Editing a nanobody against a Pseudoclavibacter transcriptional regulator

The target is a transcriptional regulator from Pseudoclavibacter, possibly one domain of it: MTTATTSRLEVMNRLGRAMADPSRSRILMRLLDGPDYPARLASDLGLTRQNVSNHLTCLRDCGIVVGTPEGRQTRYEIADPHLTQSLTTLVGVVLAVDEAAPCQDTSCPVPGCCEPGS

The starting nanobody, numbered sequentially along its chain, is: QVQLQESGGGLVQSGGSLRLSCAASRNIDEIFLMGWYRQAPGNQRELVASITRRGLIIYVDSVKGRFTISRDIAENTVYLQMNSLNPEDTAVYYCKGIEFLPRGVGDYWGKGTQVTVSS

The predicted pose of the binder on its target:
């Protein structure tokens, strides 16, 4: 099987897009704690099994997680231990922003960055 | 809610050692990540070391080989052993905890403990 080379920029953008969904991000964060199953993730996160399965399929197709069949279940885990380490570090990031200061440029396309705090 | 209380800070001479403790109000085996951060005057708060409940440990490069993070589940406490201290380690050190909740993430900070390293 032949794998096409993906540019470094496209890899970065793909990871960003995958993490931009709140439900998918919560699933990813649970997988930092170890392998898990669609049914348990759905129960733990208050999501439907179909929603979780769709997100896991998306993550698998993007190369972020792998699924291993185990009888009538599939065990999912992050595909690369270095990715687990990197995302765990990302969870601990403190953003260098003054939340009380108004945004300088309201045309920023990133949702949530320039909204007033409360 | 998790309450975190740091202790063990103080004044020490360059080359000396300190051990910081962070006592948690709940079972730390149920907390995904415990970590130490520090903030020197005029700087942003930065990661020093973290440990997940599955044992993944991360250190910032400037402390590797000098600092050791560990935990004692029976005491609900996370430690930071700091050896070979230098004046650049002077900062307020904060304990942080991150836990997974059914509908979100709990993100908890302690009040901090001052570490001052004299030259």
């Amino acid at each position: 099987m032949t794998t096409a080379t993906t540019s470094r920029l496209e890899v970065m953008n793909r990871l960003g897009r995958a993490m931009a969904d709140p439900s998918r991000s919560r699933i990813l964060m649970r997988l930092l704690d170890g392998p898990d199953y669609p049914a348990r993730l759905a129960s733990d996160l208050g999501l439907t099994r179909q929603n979780v399965s769709n997100h896991l399929t998306c993550l698998r197709d993007c190369g972020i997680v792998v699924g291993t069949p185990e009888g009538r279940q599939t065990r999912y885990e992050i595909a690369d231990p270095h990715l687990t380490q990197s995302l765990t570090t990302l969870v601990g990031v403190v953003l260098a922003v003054d939340e009380a200061a108004p945004c300088q440029d309201t045309s920023c396309p990133v949702p949530g960055c320039c909204e007033p705090g409360s | 809610q998790v309450q975190l209380q740091e202790s063990g800070g103080g004044l020490v001479q360059s080359g000396g050692s300190l051990r910081l403790s962070c006592a948690a109000s709940r079972n730390i085996d149920e907390i995904f990540l415990m970590g130490w951060y520090r903030q020197a005057p005029g700087n942003q708060r930065e990661l020093v070391a973290s440990i997940t409940r599955r044992g993944l440990i991360i250190y910032v490069d400037s402390v590797k080989g000098r600092f050791t993070i560990s935990r004692d589940i029976a005491e609900n406490t996370v430690y930071l052993q700091m050896n070979s201290l230098n004046p650049e380690d002077t900062a307020v050190y904060y304990c942080k905890g991150i836990e997974f909740l059914p509908r979100g993430v709990g993100d908890y900070w302690g009040k901090g403990t001052q570490v001052t390293v004299s030259s």

All structures and effects here are computed, so a prediction rather than an assay decides each outcome.

In trial 1, the binder bearing R54G, L56F, I98L and L101Y is predicted to underperform the running best, the starting design. In CDR2, Arg54 originally hydrogen-bonds to the backbone of target Asp33, and Leu56 rests on target Thr88. In CDR3, Ile98 touches target Val91, and the Leu101 backbone bonds to target Arg30. The variant cannot be placed reliably, so its contacts are unknown.

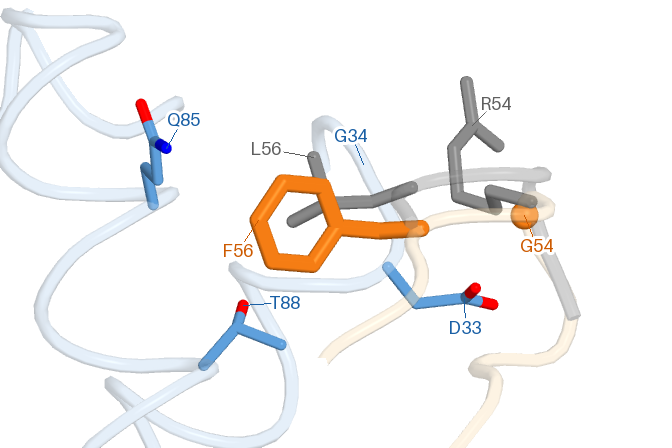
L56F and R54G near target Asp33, Gly34, Gln85 and Thr88, with old side chains gray, new ones orange and target residues blue. Only one of the repeated predictions is pictured each time, with dashes for its possible hydrogen bonds; some don't hold up in repeat predictions, and the text doesn't count them.

In trial 2, the F32L and I58V variant is set against the running best, and its predicted binding is inferior. Phe32 in CDR1 lies against target Leu32 and Asp33, and Ile58 in CDR2 against target Thr88 and Thr89. Both replacements are smaller and may cover less surface, though the variant's position is uncertain.

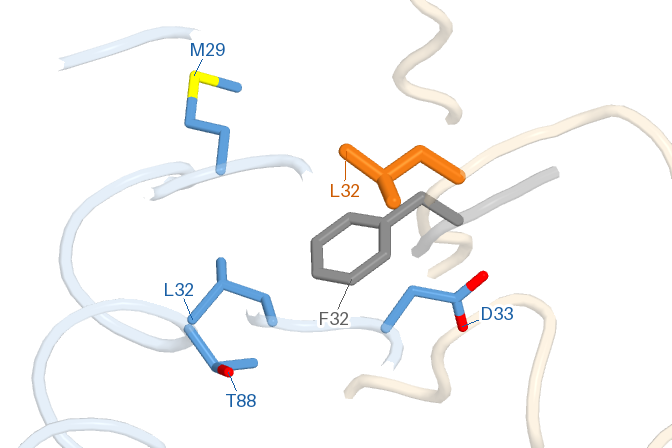
F32L near target Met29, Leu32, Asp33 and Thr88.

In silico, trial 3's L33W should raise affinity for the target. Leu33 in CDR1 only grazes target Thr88, whereas tryptophan reaches the helical Val91 and Gly92. Glycine has no side chain, so it plausibly leaves room for a broad ring to lie flat. The gain comes even though binder Ile98 and Trp109 loosen their contacts with target Val91 and Val94, respectively. The edit is kept.

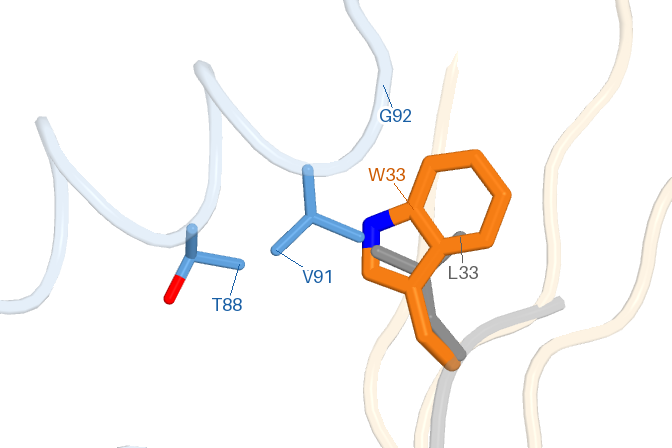
L33W with target Thr88, Val91 and Gly92.

In trial 4, the binder bearing F32Y, R53P, L56N and R103E is predicted to underperform the running best by a wide margin. Proline cannot make the salt bridge from Arg53 in CDR2 to target Asp33, and glutamate reverses the charge of Arg103 in CDR3, which bonds to the backbone of target Gly46. The other edits make contacting side chains more polar. No dependable structure emerges to apportion the loss.

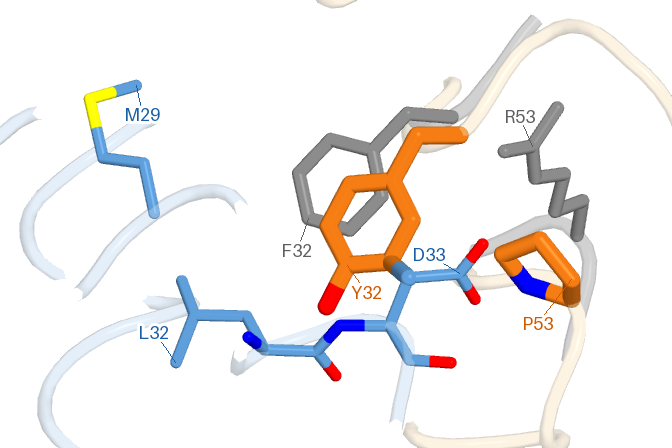
F32Y and R53P near target Met29, Leu32 and Asp33.

In trial 5, the P102R variant shows inferior predicted binding to the running best. Pro102 in CDR3 skims target Arg26, Asp44, Leu45 and Gly46. Replacing proline frees the backbone and may unsettle the loop in this setting, but the new arrangement is too uncertain to tell.

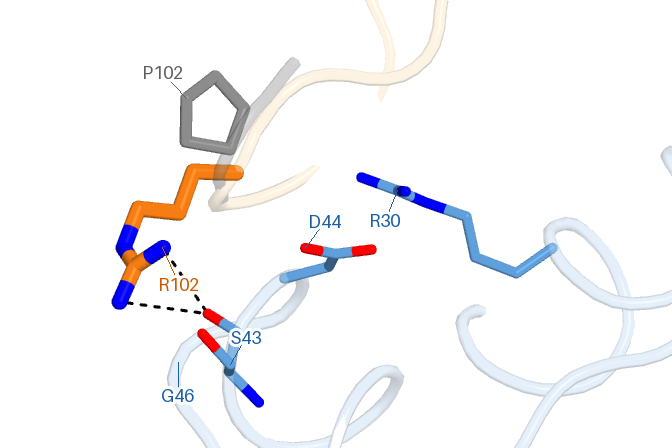
P102R near target Arg30, Ser43, Asp44 and Gly46.

In silico, trial 6's F32R, F100T and R103I should sharply lower affinity. Phe32 covers target Leu32 and Asp33, Phe100 in CDR3 covers target Met29, Arg30 and Asp33, and Arg103 bonds to target Gly46. Trading both rings for polar groups probably sacrifices nonpolar packing, although the variant finds no trustworthy placement.

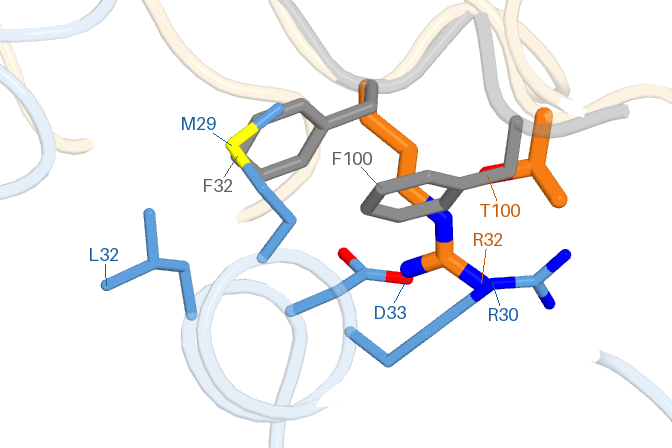
F32R and F100T, laid onto the earlier design's pose, near target Met29, Arg30, Leu32 and Asp33.

In trial 7, the binder bearing R54W, I98Y, L101G and R103I is predicted to fall far short of the running best. It gives up the arginines that bond to the backbone of target Asp33 and Gly46, puts a large ring near target Val91, and adds flexibility where Leu101 bonds to target Arg30. Any of these could matter, and the new contacts are unresolved.

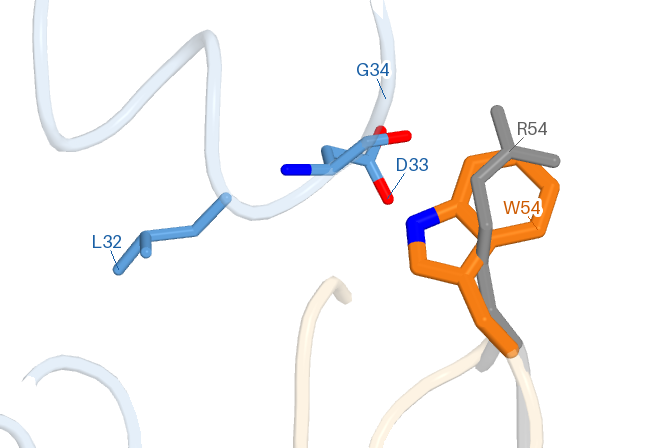
R54W, laid onto the earlier design's pose, near target Leu32, Asp33 and Gly34.

In trial 8, the F32M, T52I, F100L and P102R variant is set against the running best, and its predicted binding is superior. Met32 meets target Met29 in place of Leu32 and Asp33, while Ile52 in CDR2 makes only light contact. Leu100 retains target Met29 and Arg30, leaves Asp33, and adds Arg26 and Leu45. Arg102 bonds through its backbone to target Arg26 and also bonds to the backbone of target Ser43.

Elsewhere, binder Trp33 and Arg54 gain hydrogen bonds to target Thr88 and Asp33, respectively, while Leu101 loses its bond to target Arg30 and Arg53 comes near that like charge. Since P102R alone fared worse, its effect seems to depend on its companions, perhaps because flexible nonpolar side chains let CDR3 settle differently. All four edits are kept.

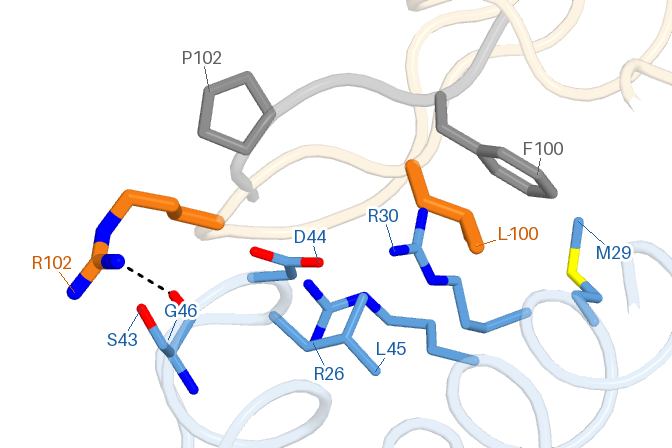
F100L and P102R with target Arg26, Met29, Arg30, Ser43, Asp44, Leu45 and Gly46.

In silico, trial 9's L56F and L100Y should greatly lower affinity. Leu56 rests on target Thr88, and Leu100 nestles among target Arg26, Met29, Arg30 and Leu45. Rigid rings may crowd these sites as they are now arranged, but without a credible model of the complex, that remains an inference.

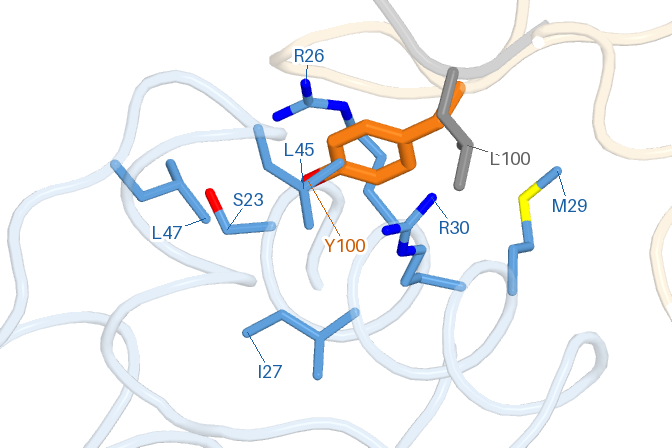
L100Y, laid onto the earlier design's pose, near target Ser23, Arg26, Ile27, Met29, Arg30, Leu45 and Leu47.

In trial 10, the binder bearing I98V and R103T is predicted to outperform the running best. Val98 touches target Val91 as isoleucine did, and position 103 only brushes target Arg26 with either side chain. Binder Val105 gains contact with target Met29. Removing a positive charge near Arg26 may help, as may a slimmer residue at 98, but the edits are not separated. Both are kept.

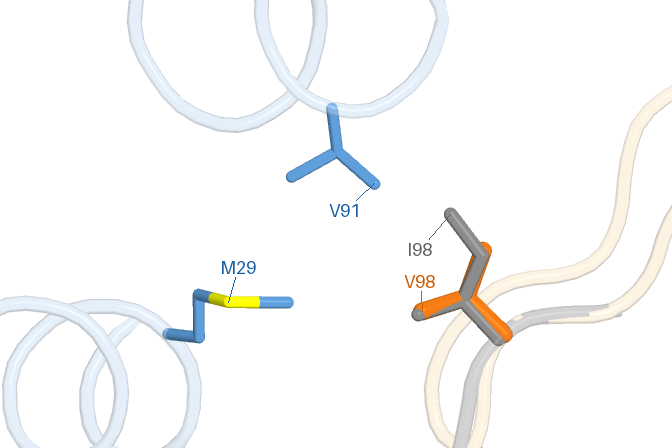
I98V with target Met29 and Val91.

In trial 11, the R53H variant shows far inferior predicted binding to the running best. Histidine still touches and hydrogen-bonds to target Asp33, and it removes the like-charge pairing with target Arg30, but the salt bridge is gone. Because histidine is shorter and mostly neutral, this single edit suggests that the charge pair is worth much more than a hydrogen bond here.

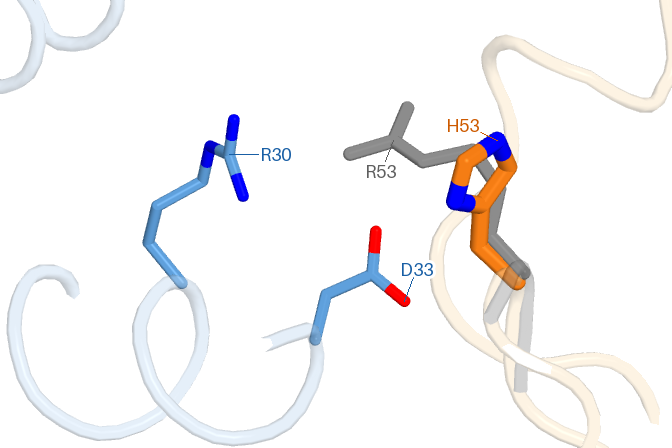
R53H with target Arg30 and Asp33.

In silico, trial 12's L101T should not appreciably alter affinity. Leucine and threonine both bond to target Arg26 through their backbone, which probably explains why the side chain matters little. Leu101 stays.

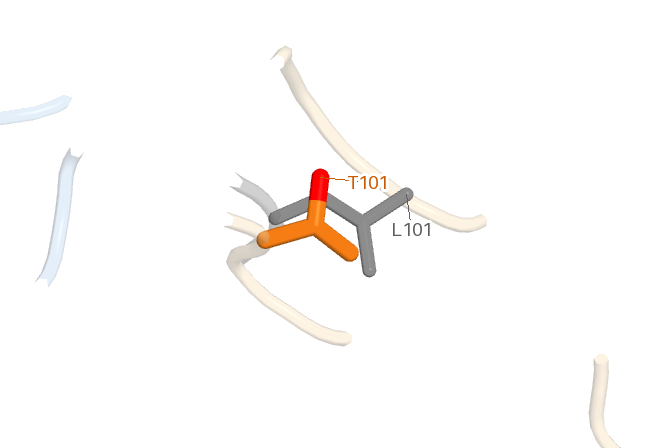
L101T, with no target residue close enough to be drawn.

In trial 13, the binder bearing M32I and R102T is predicted to perform about like the running best. Ile32 shifts from target Met29 to Arg30 and Asp33. Thr102 still touches target Gly46 but loses the bonds to Arg26 and Ser43. Binder Ile52 gains packing against target Leu32 and Asp33, while Val98 and Val105 lose theirs. Gains and losses may cancel, and neither edit is kept.

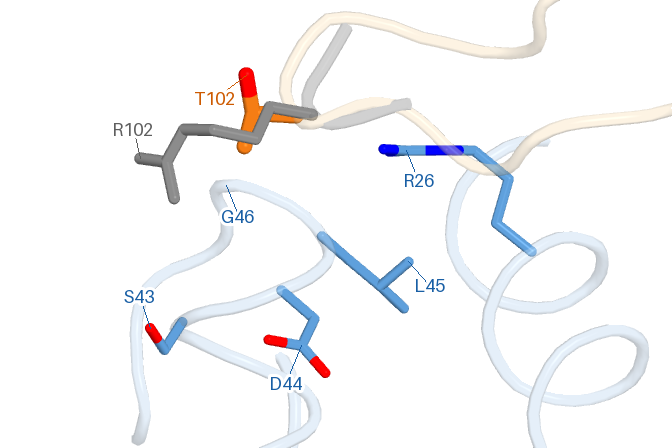
R102T with target Arg26, Ser43, Asp44, Leu45 and Gly46.

In trial 14, the L56K and T103R variant is set against the running best, and its predicted binding is far inferior. Lys56 leaves target Thr88 for Gln85, replacing a nonpolar contact with a charged side chain. Arg103 has only glancing contact with target Arg26, as threonine did, but restores a positive charge near it. Either change could contribute.

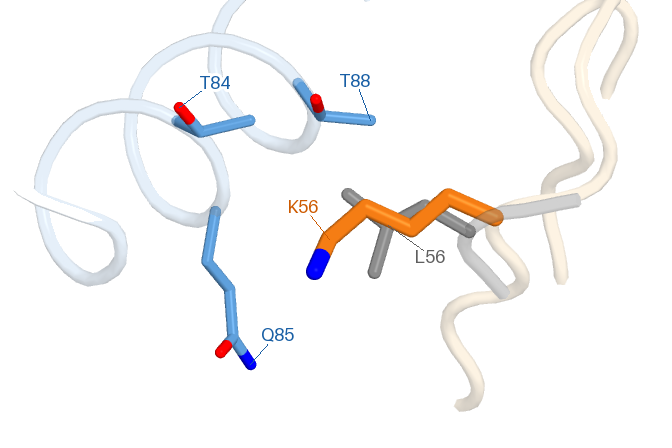
L56K with target Thr84, Gln85 and Thr88.

In silico, trial 15's R54G and L56I should lower affinity. Gly54 loses the hydrogen bonds to target Asp33 and scarcely contacts it, while Ile56 moves from target Thr88 to Thr84. New packing by binder Ile52 against target Leu32 and Thr88 apparently does not compensate.

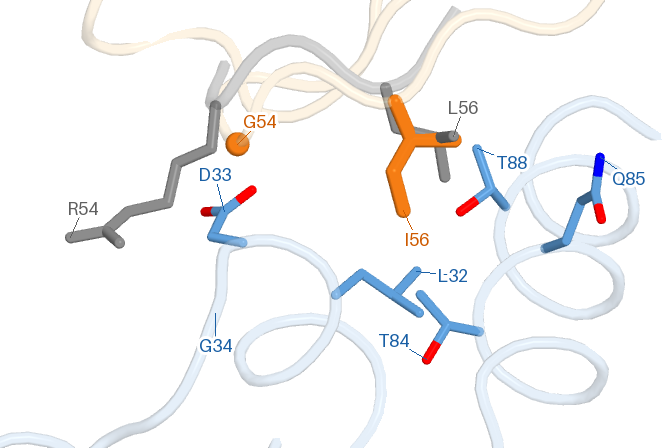
L56I and R54G with target Leu32, Asp33, Gly34, Thr84, Gln85 and Thr88.

In trial 16, the binder bearing R54G alone is predicted to underperform the running best. Glycine keeps a bond from its own backbone to target Asp33, but loses arginine's packing and its bond to that residue's backbone. The side chain therefore appears useful in itself, and its removal could account for the preceding result too.

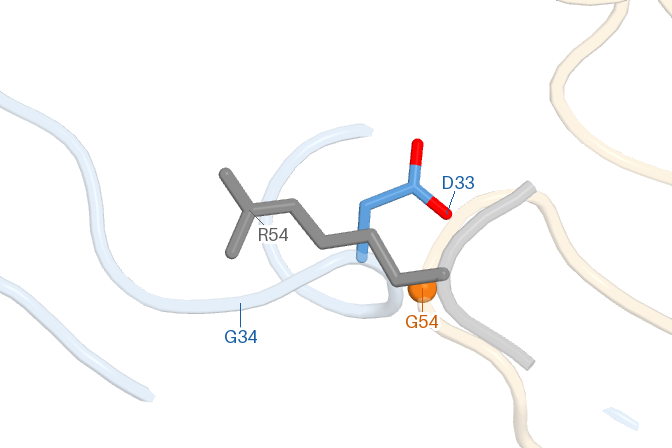
R54G with target Asp33 and Gly34.

In trial 17, the E30D, I31L and I58Y variant shows superior predicted binding to the running best. Binder positions 30 and 31 in CDR1 make no lasting target contact before or after. Tyr58 rests on target Thr89, whereas isoleucine also touched Thr88, and binder Ile52 and Leu56 gain contact with target Leu32 and Gln85, respectively. CDR2 may seat better, but the contacts do not clearly explain the gain. All three edits are kept.

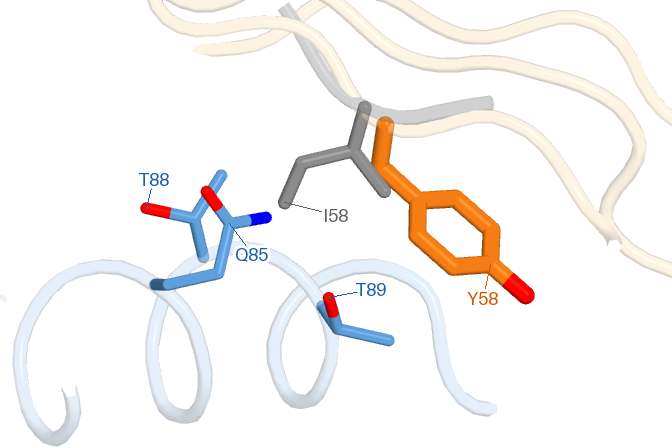
I58Y with target Gln85, Thr88 and Thr89.

This design is the overall best, predicted to bind far better than the start, with a moderately confident modelled interface. It carries E30D, I31L, F32M, L33W, T52I, I58Y, I98V, F100L, P102R and R103T.

Its sequence is: QVQLQESGGGLVQSGGSLRLSCAASRNIDDLMWMGWYRQAPGNQRELVASIIRRGLIYYVDSVKGRFTISRDIAENTVYLQMNSLNPEDTAVYYCKGVELLRTGVGDYWGKGTQVTVSS

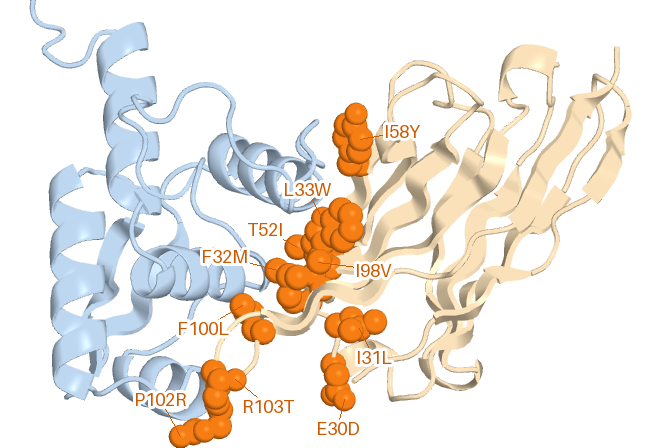
The final complex, with the target pale blue, the binder pale orange and side chains that differ from the start as orange spheres.

Against this target, the predictions favor tryptophan at binder position 33, lying over target Thr88, Val91 and Gly92, and arginines at 53 and 54, which form a salt bridge with and pack against target Asp33, respectively. Single edits support all three. The framework residues Tyr37 and Trp109, never edited, cover target Val94.

On evidence from combined edits, the predictions also favor flexible nonpolar side chains at binder positions 32 and 100 near target Met29, isoleucine at 52 and leucine at 56 against target Thr88, tyrosine at 58 against Thr89, and valine at 98 against Val91. The CDR3 backbone holds target Arg26, with some latitude in the side chains at 101 and 102. They disfavor losing the charge at 53 or the side chain at 54 and, more tentatively, placing rings or charges at 56, polar groups at 100, or a positive charge at 103 once that position sits beside target Arg26.